# An antibody Fv against a cytidyltransferase-like domain-containing protein

Target, a cytidyltransferase-like domain-containing protein: MMNPLERLNALPEEITRTFHSDFLFLIGPDNIQHFPVRHWTHEQKLQELTKRFDHSLMVTTWQEHEVIYSPELPVFALIPKNINKK

Starting Fv, numbered sequentially along each chain: VH: EVQLVESGGALVQPGRSLRLSCAASGFNFDDYDMHWVRQAPGKGLEWVSGISPDGIYIGYADSVKGRFTISRDNAKNSLYLQVNSLRAEDTALYYCVKEDLLYDDSGNGTYVLAYWGQGTLVTVSS VL: DIVMTQFPLSLPVTPGEPASISCRSSQSVTGFNIFTFLDWYLQKPGQSPQLLIYLGSNRASGVPDRFSGSGSGTDFTLKISRVEAEDVGVYYCMQNFNGYTFGQGTRLEIK

The two are predicted to dock like this:
């Protein structure tokens, strides 16, 4: 069972400082990808993640960032907190 | 073909104001962030301001905050920069810049300053 | 804010020889190996700037393969394997990790 919080806590701080609200991050076991989502609404981000994942999605939080995952998938998403919008 | 044509630059005294304009064509203007970047004579590039497609998200460089106002008119495919309280250090060629999205082979995306106009010259001289 | 510093400021080269331009950022602009938020622009004489390299090492459309970008963290390099006359101009690095900040430029000239 994949645990996104354990994997995020294991990442170097140099990496986690790069989590920028202009991007949505897909975090795999061996790689991280980032997609430009500047000005996307939260609904648009969720719709894109629903298209990408073929599983029921769960939501949690890591250091105020939203984390979207499935326990059965090795990849999860991190949506950085948008400090200027709700 | 993307085209950006700036206008409105002039020789003015310190403390005066100008309105810079940029006419855009060759792309769907209301889909893209737009920017102003300036270049003082013989100097490097300085980002000045940016504006989102719907005009809601706006940024300014600290050097111009409170004096410059960026705006856009999507019906006219036009970008504007109102430059107030001009100072000698604002002397520069002002470029209108279209942002674009690019991806690497791994699918990572980034925002780039892809297309630049010819610039319009603002000279502030006492 | 992130300051970008370029070396050298002036680079005279002989056609056909290699050139190397360095850029240093005041803060890291690279996350993991795949998060290099550093671009390179070329401004040819009398022209507007044009994008050359994005995400540290990716050539923009139409850019010849003699141009390559590398580096991570705070230290980045643009290399031209064989300089041609059309490569003359001012090269700028730019970080887009937090806002947009350009280096001061490196003028490449044919000697």
């Amino acid at each position: 069972m994949m645990n996104p919080l354990e994997r995020l806590n294991a990442l170097p701080e140099e990496i986690t400082r790069t989590f920028h609200s202009d991007f949505l991050f897909l975090i795999g076991p061996d790689n991280i990808q980032h997609f430009p989502v500047r000005h996307w609404t939260h609904e648009q981000k969720l719709q894109e993640l629903t298209k990408r994942f073929d599983h029921s999605l769960m939501v949690t939080t890591w250091q105020e960032h939203e984390v979207i995952y499935s326990p059965e998938l090795p990849v999860f998403a991190l949506i950085p907190k948008n400090i200027n919008k709700k | 073909e993307v085209q950006l044509v700036e206008s409105g630059g002039a020789l003015v005294q310190p403390g005066r104001s100008l309105r810079l304009s940029c006419a855009a064509s060759g792309f769907n203007f209301d889909d893209y962030d737009m920017h102003w970047v300036r270049q003082a004579p013989g100097k490097g590039l300085e980002w000045v301001s940016g504006i989102s497609p719907d005009g809601i998200y706006i940024g300014y460089a600290d050097s111009v905050k409170g004096r410059f106002t960026i705006s856009r008119d999507n019906a006219k495919n036009s970008l504007y920069l109102q430059v107030n309280s001009l100072r000698a250090e604002d002397t520069a060629l002002y470029y209108c810049v279209k942002e674009d999205l690019l991806y690497d082979d791994s699918g990572n995306g980034t925002y780039v300053l892809a297309y630049w106009g010819q610039g319009t010259l603002v000279t502030v001289s006492s | 804010d992130i300051v970008m510093t370029q070396f050298p400021l002036s680079l005279p080269v002989t056609p056909g020889e290699p050139a190397s331009i360095s850029c240093r950022s005041s803060q890291s602009v690279t996350g993991f190996n795949i998060f290099t938020f550093l671009d390179w622009y070329l401004q040819k004489p009398g022209q507007s700037p044009q994008l050359l390299i994005y995400l540290g090492s990716n050539r923009a459309s139409g850019v010849p393969d003699r141009f390559s970008g590398s580096g991570s963290g705070t230290d980045f390099t643009l290399k031209i394997s064989r300089v041609e006359a059309e490569d003359v101009g001012v090269y700028y690095c730019m970080q887009n990790f937090n806002g947009y900040t350009f280096g001061q430029g490196t003028r490449l000239e044919i000697k």

All structures and binding outcomes here are computed, not measured.

## The VH loops and the target's H34–H39 stretch

Trial 1 makes VH S52Y/N108L. S52 rests against target H39, and N108 touches target H34 and hydrogen-bonds to its backbone. By the model, the variant is less likely to bind than the starting baseline. It has no reliable placement on the target. Leucine cannot make a side-chain hydrogen bond, and tyrosine may crowd H39.

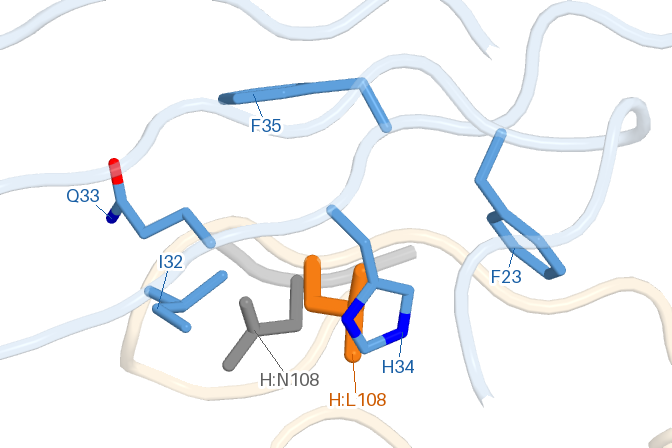
VH N108L (old side chain gray, new orange) is laid onto the earlier pose beside target Q33 and H34 (blue). Here and below, any dashes link polar atoms that lie close in one sampled model; only those that persist from model to model count as bonds in the text.

Trial 2 combines VH Y57F/G109Y/Y111L with VL F37S. Y57 touches target H39 and K85, and G109 bonds to target H34 through its backbone. Y111 lies against target F23, P36 and R38, hydrogen-bonding to the V37 and R38 backbone, while F37 meets target F23 and H34. Predicted binding becomes less likely. The pose is uncertain, plausibly because two contacting rings vanish while a bulky one replaces a close-fitting glycine.

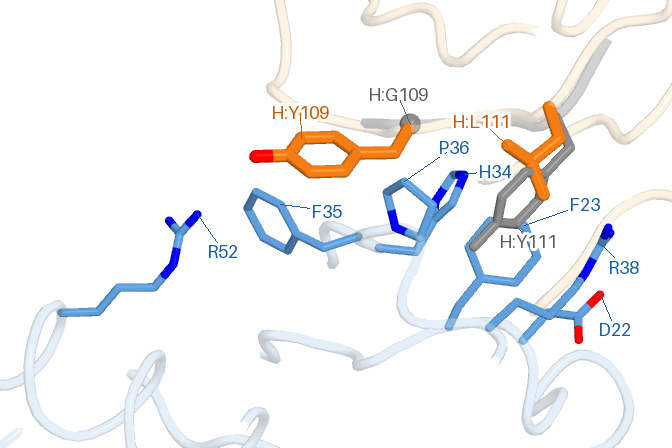
VH Y111L/G109Y is overlaid on the earlier pose near target F23, H34, P36 and R38.

Trial 3 tries VH Y103D/Y111S with VL L55Y/F97P. Y103 shares target P36 with Y111, L55 grazes target H34, and F97 contacts target R17 and T18. The model finds this design less likely to bind than the baseline. No dependable pose emerges, and the loss of three aromatic side chains may be why.

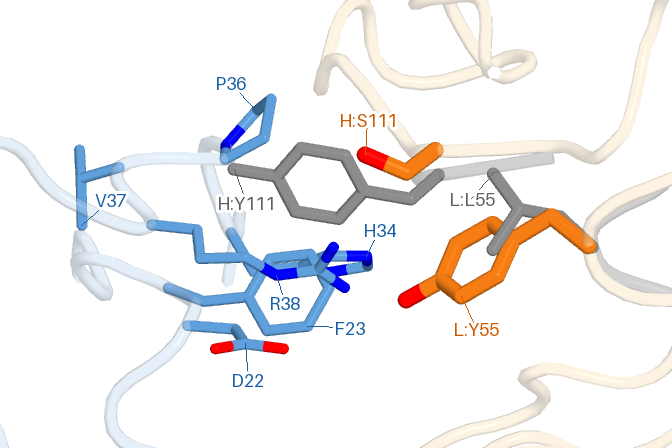
VH Y111S and VL L55Y are laid onto the earlier pose near target H34, P36 and R38.

Trial 4 brings VH S52D/I56S/G109A and VL F32M. S52 and G109 meet target H39 and H34 respectively, I56 has no lasting contact, and F32 touches target I15. Binding is less likely by the model, which cannot settle on a placement. Even a methyl group might disturb the backbone at VH 109, though the changes cannot be separated.

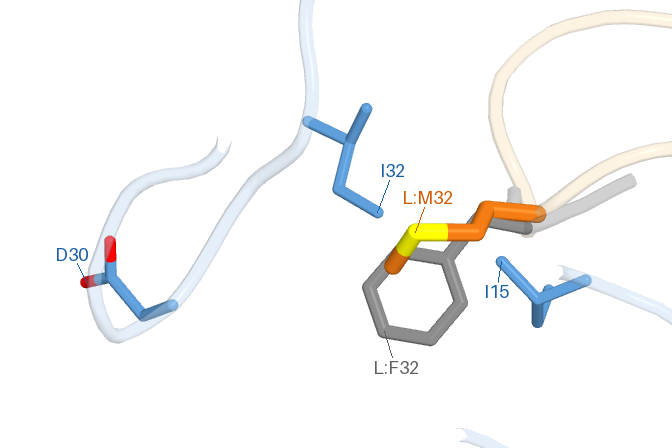
VL F32M is shown with target I15, D30 and I32.

Trial 5 pairs VH Y111M, at the tyrosine spanning target F23, P36 and R38, with VL F35D, whose original ring covers target F25, I32, Q33 and H34. The pair comes out less likely to bind, with no trustworthy pose. Methionine lacks tyrosine's hydroxyl, and aspartate probably suits a largely nonpolar patch poorly.

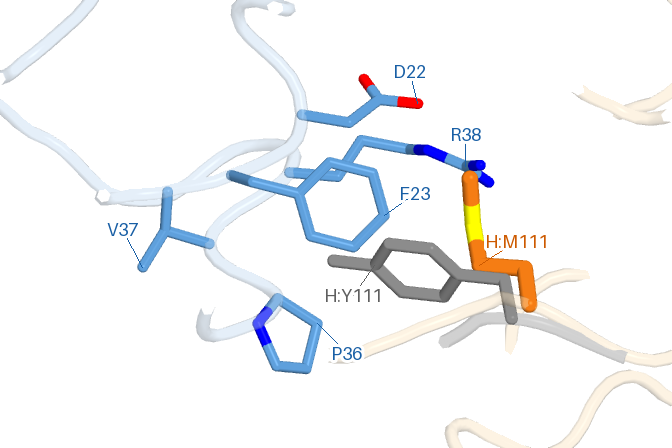
VH Y111M is overlaid on the earlier pose beside target F23, P36, V37 and R38.

## CDR-L1 and the target's aromatic surface

Trial 6 makes VH L101I and VL G31V/F37Y. L101 sits on target P36, G31 only brushes target E14, I15 and T18, and F37 contacts target F23 and H34. By the model, this design is far more likely to bind, and it becomes the baseline with all three changes.

I101 stays on P36, and V31 reaches target F19 and F25, as does VL F32. Y37 keeps the old contacts, adds target H20 and hydrogen-bonds to H34. The VL N96 backbone also bonds to H20, while VH Y103 loses its packing on P36 and VH G109 its backbone-to-backbone bond with H34. Better cover of the exposed phenylalanines and a new polar link probably outweigh those losses.

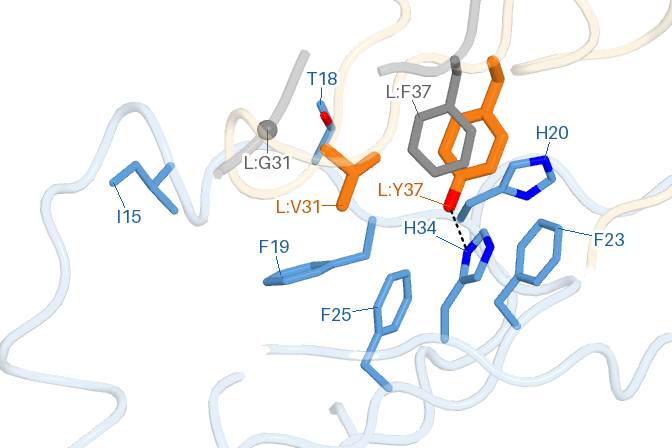
VL F37Y/G31V is shown with target F19, H20, F23, F25 and H34.

Trial 7 introduces VH G107S and VL V31I/N33D/Y37F. G107 and N33 skim target H34 and I15 respectively, while V31 and Y37 hold the contacts just described. The variant is predicted to be much less likely to bind. I31 keeps only target F25, and F37 loses target H20 and the H34 hydrogen bond. VL I34, F35 and N96 also lose contacts. D33 settles on I15, S107 barely engages, and VH Y103 and G109 recover their earlier interactions, apparently too little to offset the looser VL fit.

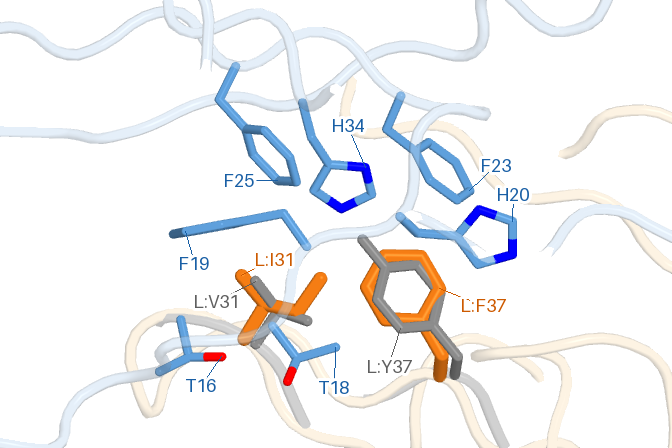
VL V31I/Y37F is shown with target F19, H20, F25 and H34.

Trial 8 joins VH D54K/I101L/N108S to VL Y37F. D54 has no steady partner, I101 touches target P36, and both N108 and Y37 hydrogen-bond to target H34. The modelled likelihood of binding falls sharply below the baseline's, and the pose is unresolved. Shortening one H34 partner and removing the other's hydroxyl is a plausible cause.

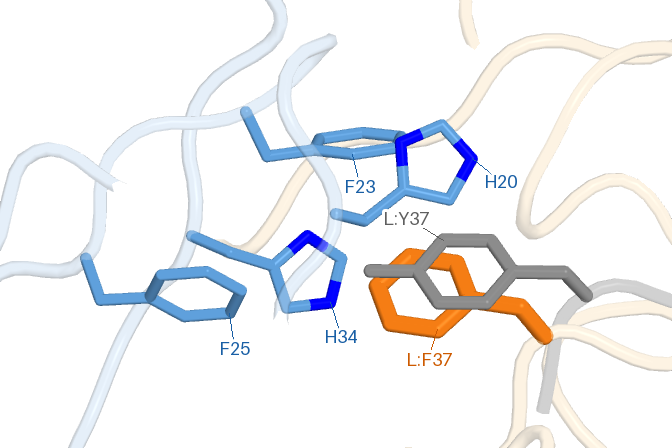
VL Y37F is shown with target H20, F23, F25 and H34.

Trial 9 makes VH N108S/Y111R and VL F35L/Y100K. N108 and F35 both contact target Q33 and H34, Y111 lies against target R38 and its surroundings, and Y100 hydrogen-bonds to R38. The model rates binding far less likely and gives no credible placement. Three rings are gone, and two new positive charges may repel R38.

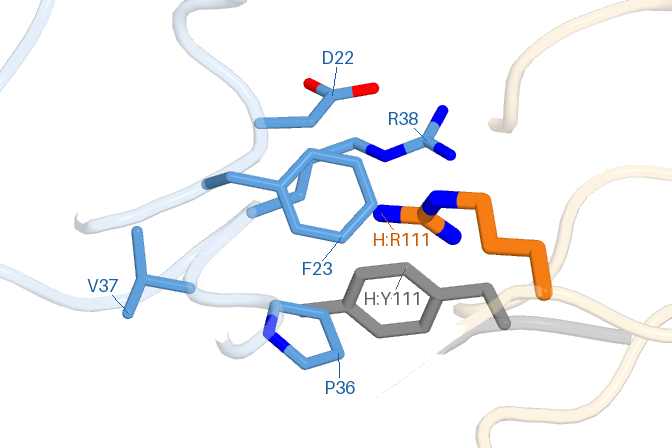
VH Y111R is shown with target D22, F23, P36 and R38.

## CDR-L3 and the surrounding loops

Trial 10 changes little at the contact surface: VH A114L replaces a residue without a steady target contact, and VL N33G one that grazes target I15. This design is more likely to bind, by the model, and both changes enter the baseline. Neither residue gains a contact, and VH S106 loses its backbone bond to target Q33. The contacts do not explain the result, though loop shape might.

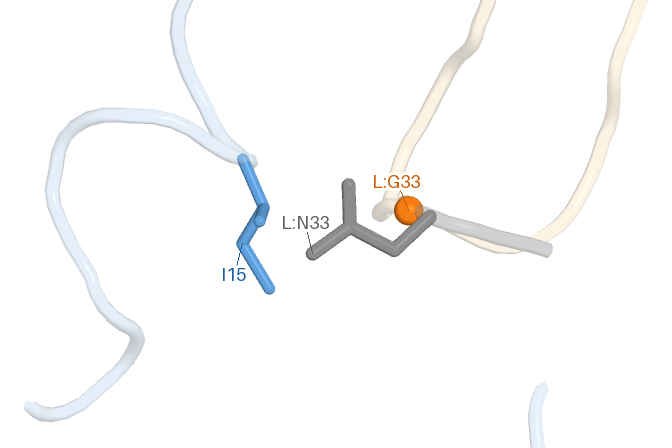
VL N33G is shown with target I15.

Trial 11 tests VH T110N with VL V31I/N98D. T110 rests on target F23, V31 on target F19 and F25, and N98 just reaches target N84. Predicted binding is less likely than for the baseline. N110 hardly touches F23, D98 brushes target K86, and I31 again keeps only F25. VL F97 loses target F19, VL N96 its H20 bond and VL L55 its H34 contact, despite gains at VH Y103, VH S106 and VL F32. Both isoleucine variants lose the same F19 and H20 interactions, suggesting that valine fits better at VL 31.

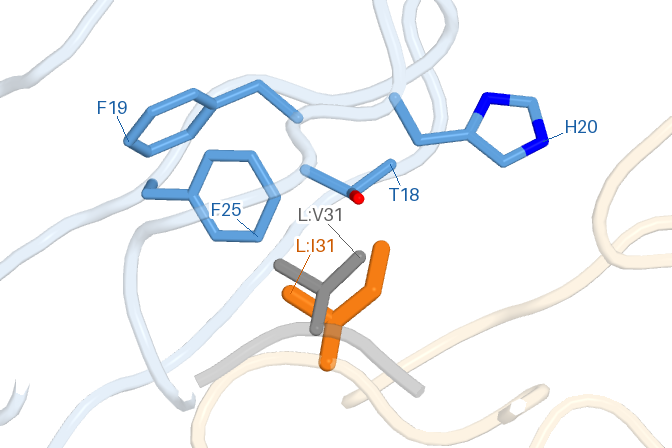
VL V31I is shown with target F19, H20 and F25.

Trial 12 makes VH D33N/G109Y and VL F97I. D33 forms a salt bridge with target R38 and a hydrogen bond with target H39, G109 bonds to target H34, and F97 covers target T18, F19 and H20. The result is far less likely to bind by the model, and has no firm pose. Neutralizing D33 removes a salt bridge, though either other change could also be responsible.

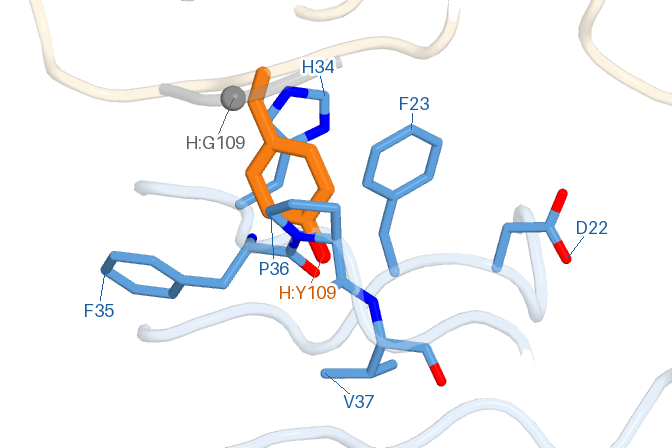
VH G109Y is laid onto the earlier pose near target F23, H34 and P36.

Trial 13 applies VH P53N/Y57E/G59Q/Y111S. Y57 contacts target H39, P53 and G59 skim target H39 and K86 respectively, and Y111 spans target D22, F23, P36 and R38. The model considers binding much less likely and leaves the placement uncertain. Serine can hardly replace Y111's broad surface, although no trial changes that position alone.

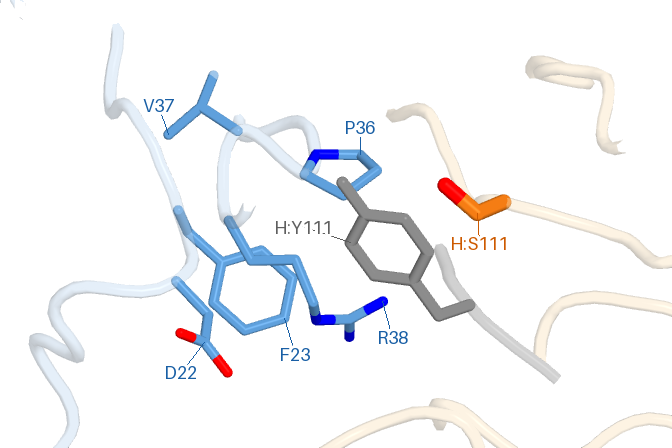
VH Y111S is shown with target D22, F23, P36 and R38.

Trial 14 combines VH Y57H/D100P with VL N96S/N98D. Y57 touches target H39, D100 has no lasting contact, N96 bonds through its backbone to target H20, and N98 grazes target N84. By the model, binding is more likely, so all four changes join the baseline. S96 keeps the backbone bond, H57 and D98 touch only lightly, and P100 makes no steady contact. VL F32 loses a backbone bond to target I15, and VL L55 its packing on target H34. Contacts offer no clear explanation; proline may stiffen CDR-H3.

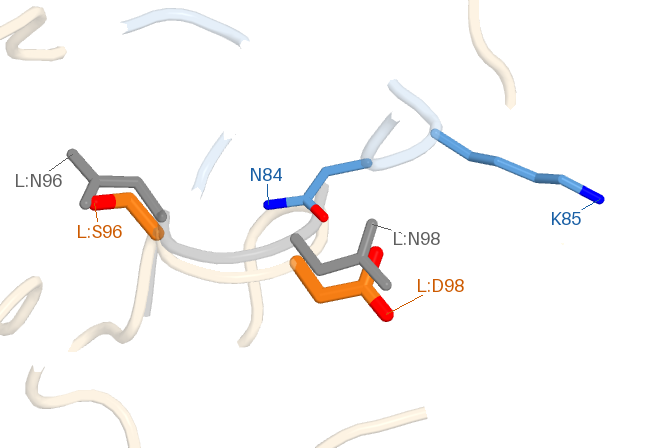
VL N98D/N96S is shown with target N84 and K85.

Trial 15 makes VH Y103D/N108D and VL F97Y. Y103 brushes target P36, N108 hydrogen-bonds to the target H34 backbone, and F97 lies along target T18, F19 and H20. The variant is far less likely to bind, according to the model, with no reliable pose. Aspartate cannot donate a hydrogen bond as asparagine does, and a hydroxyl may not fit at VL 97.

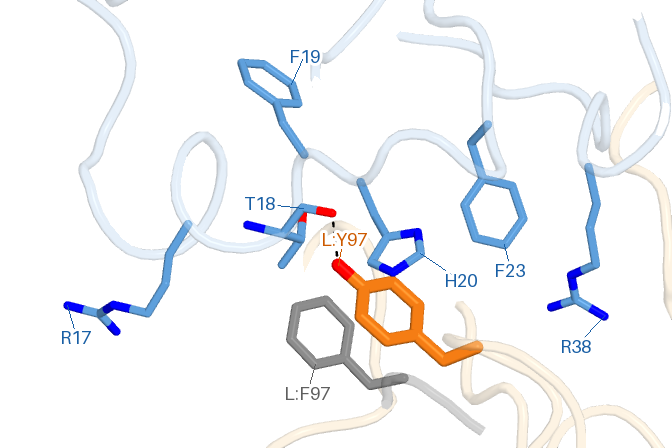
VL F97Y is shown with target T18, F19 and H20.

## The interface as a whole

The best design comes from trial 14 and carries VH Y57H/D100P/L101I/A114L and VL G31V/N33G/F37Y/N96S/N98D. The model places it confidently and finds it far more likely to bind than the start.

Final sequence: VH: EVQLVESGGALVQPGRSLRLSCAASGFNFDDYDMHWVRQAPGKGLEWVSGISPDGIHIGYADSVKGRFTISRDNAKNSLYLQVNSLRAEDTALYYCVKEPILYDDSGNGTYVLLYWGQGTLVTVSS VL: DIVMTQFPLSLPVTPGEPASISCRSSQSVTVFGIFTYLDWYLQKPGQSPQLLIYLGSNRASGVPDRFSGSGSGTDFTLKISRVEAEDVGVYYCMQSFDGYTFGQGTRLEIK

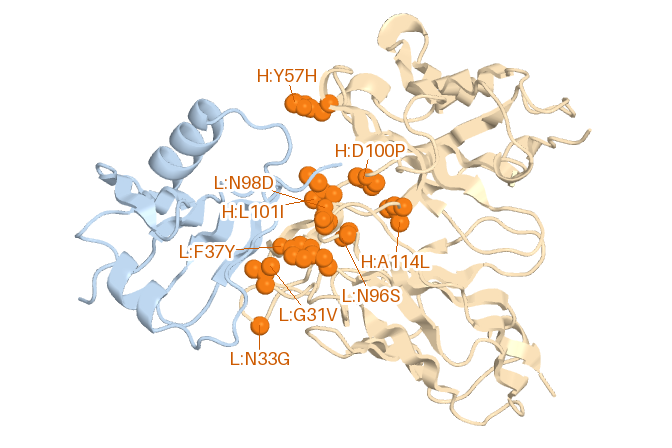
The final complex shows the target in pale blue, the binder in pale orange and the changed side chains as orange spheres.

Since every trial bundles changes, single-position preferences remain inferences. The predictions favor nonpolar cover of target F19, F25 and I32, supplied by valine at VL 31, phenylalanines at VL 32, 35 and 97, and isoleucine at VL 34. Around target F23 and H34, they favor tyrosine at VL 37, asparagine at VH 108, glycine at VH 109 and threonine at VH 110, with the VL 96 backbone bonding to target H20. Target P36 and R38 are best met by VH I101 and Y111, salt bridges from VH D33 and E99, and a hydrogen bond from VL Y100.

The predictions argue against replacing VH Y111, enlarging VH G109 or VL V31, and removing the hydroxyl of VL Y37. They also disfavor putting charge on the nonpolar patch, or losing negative charge and adding positive charge near target R38.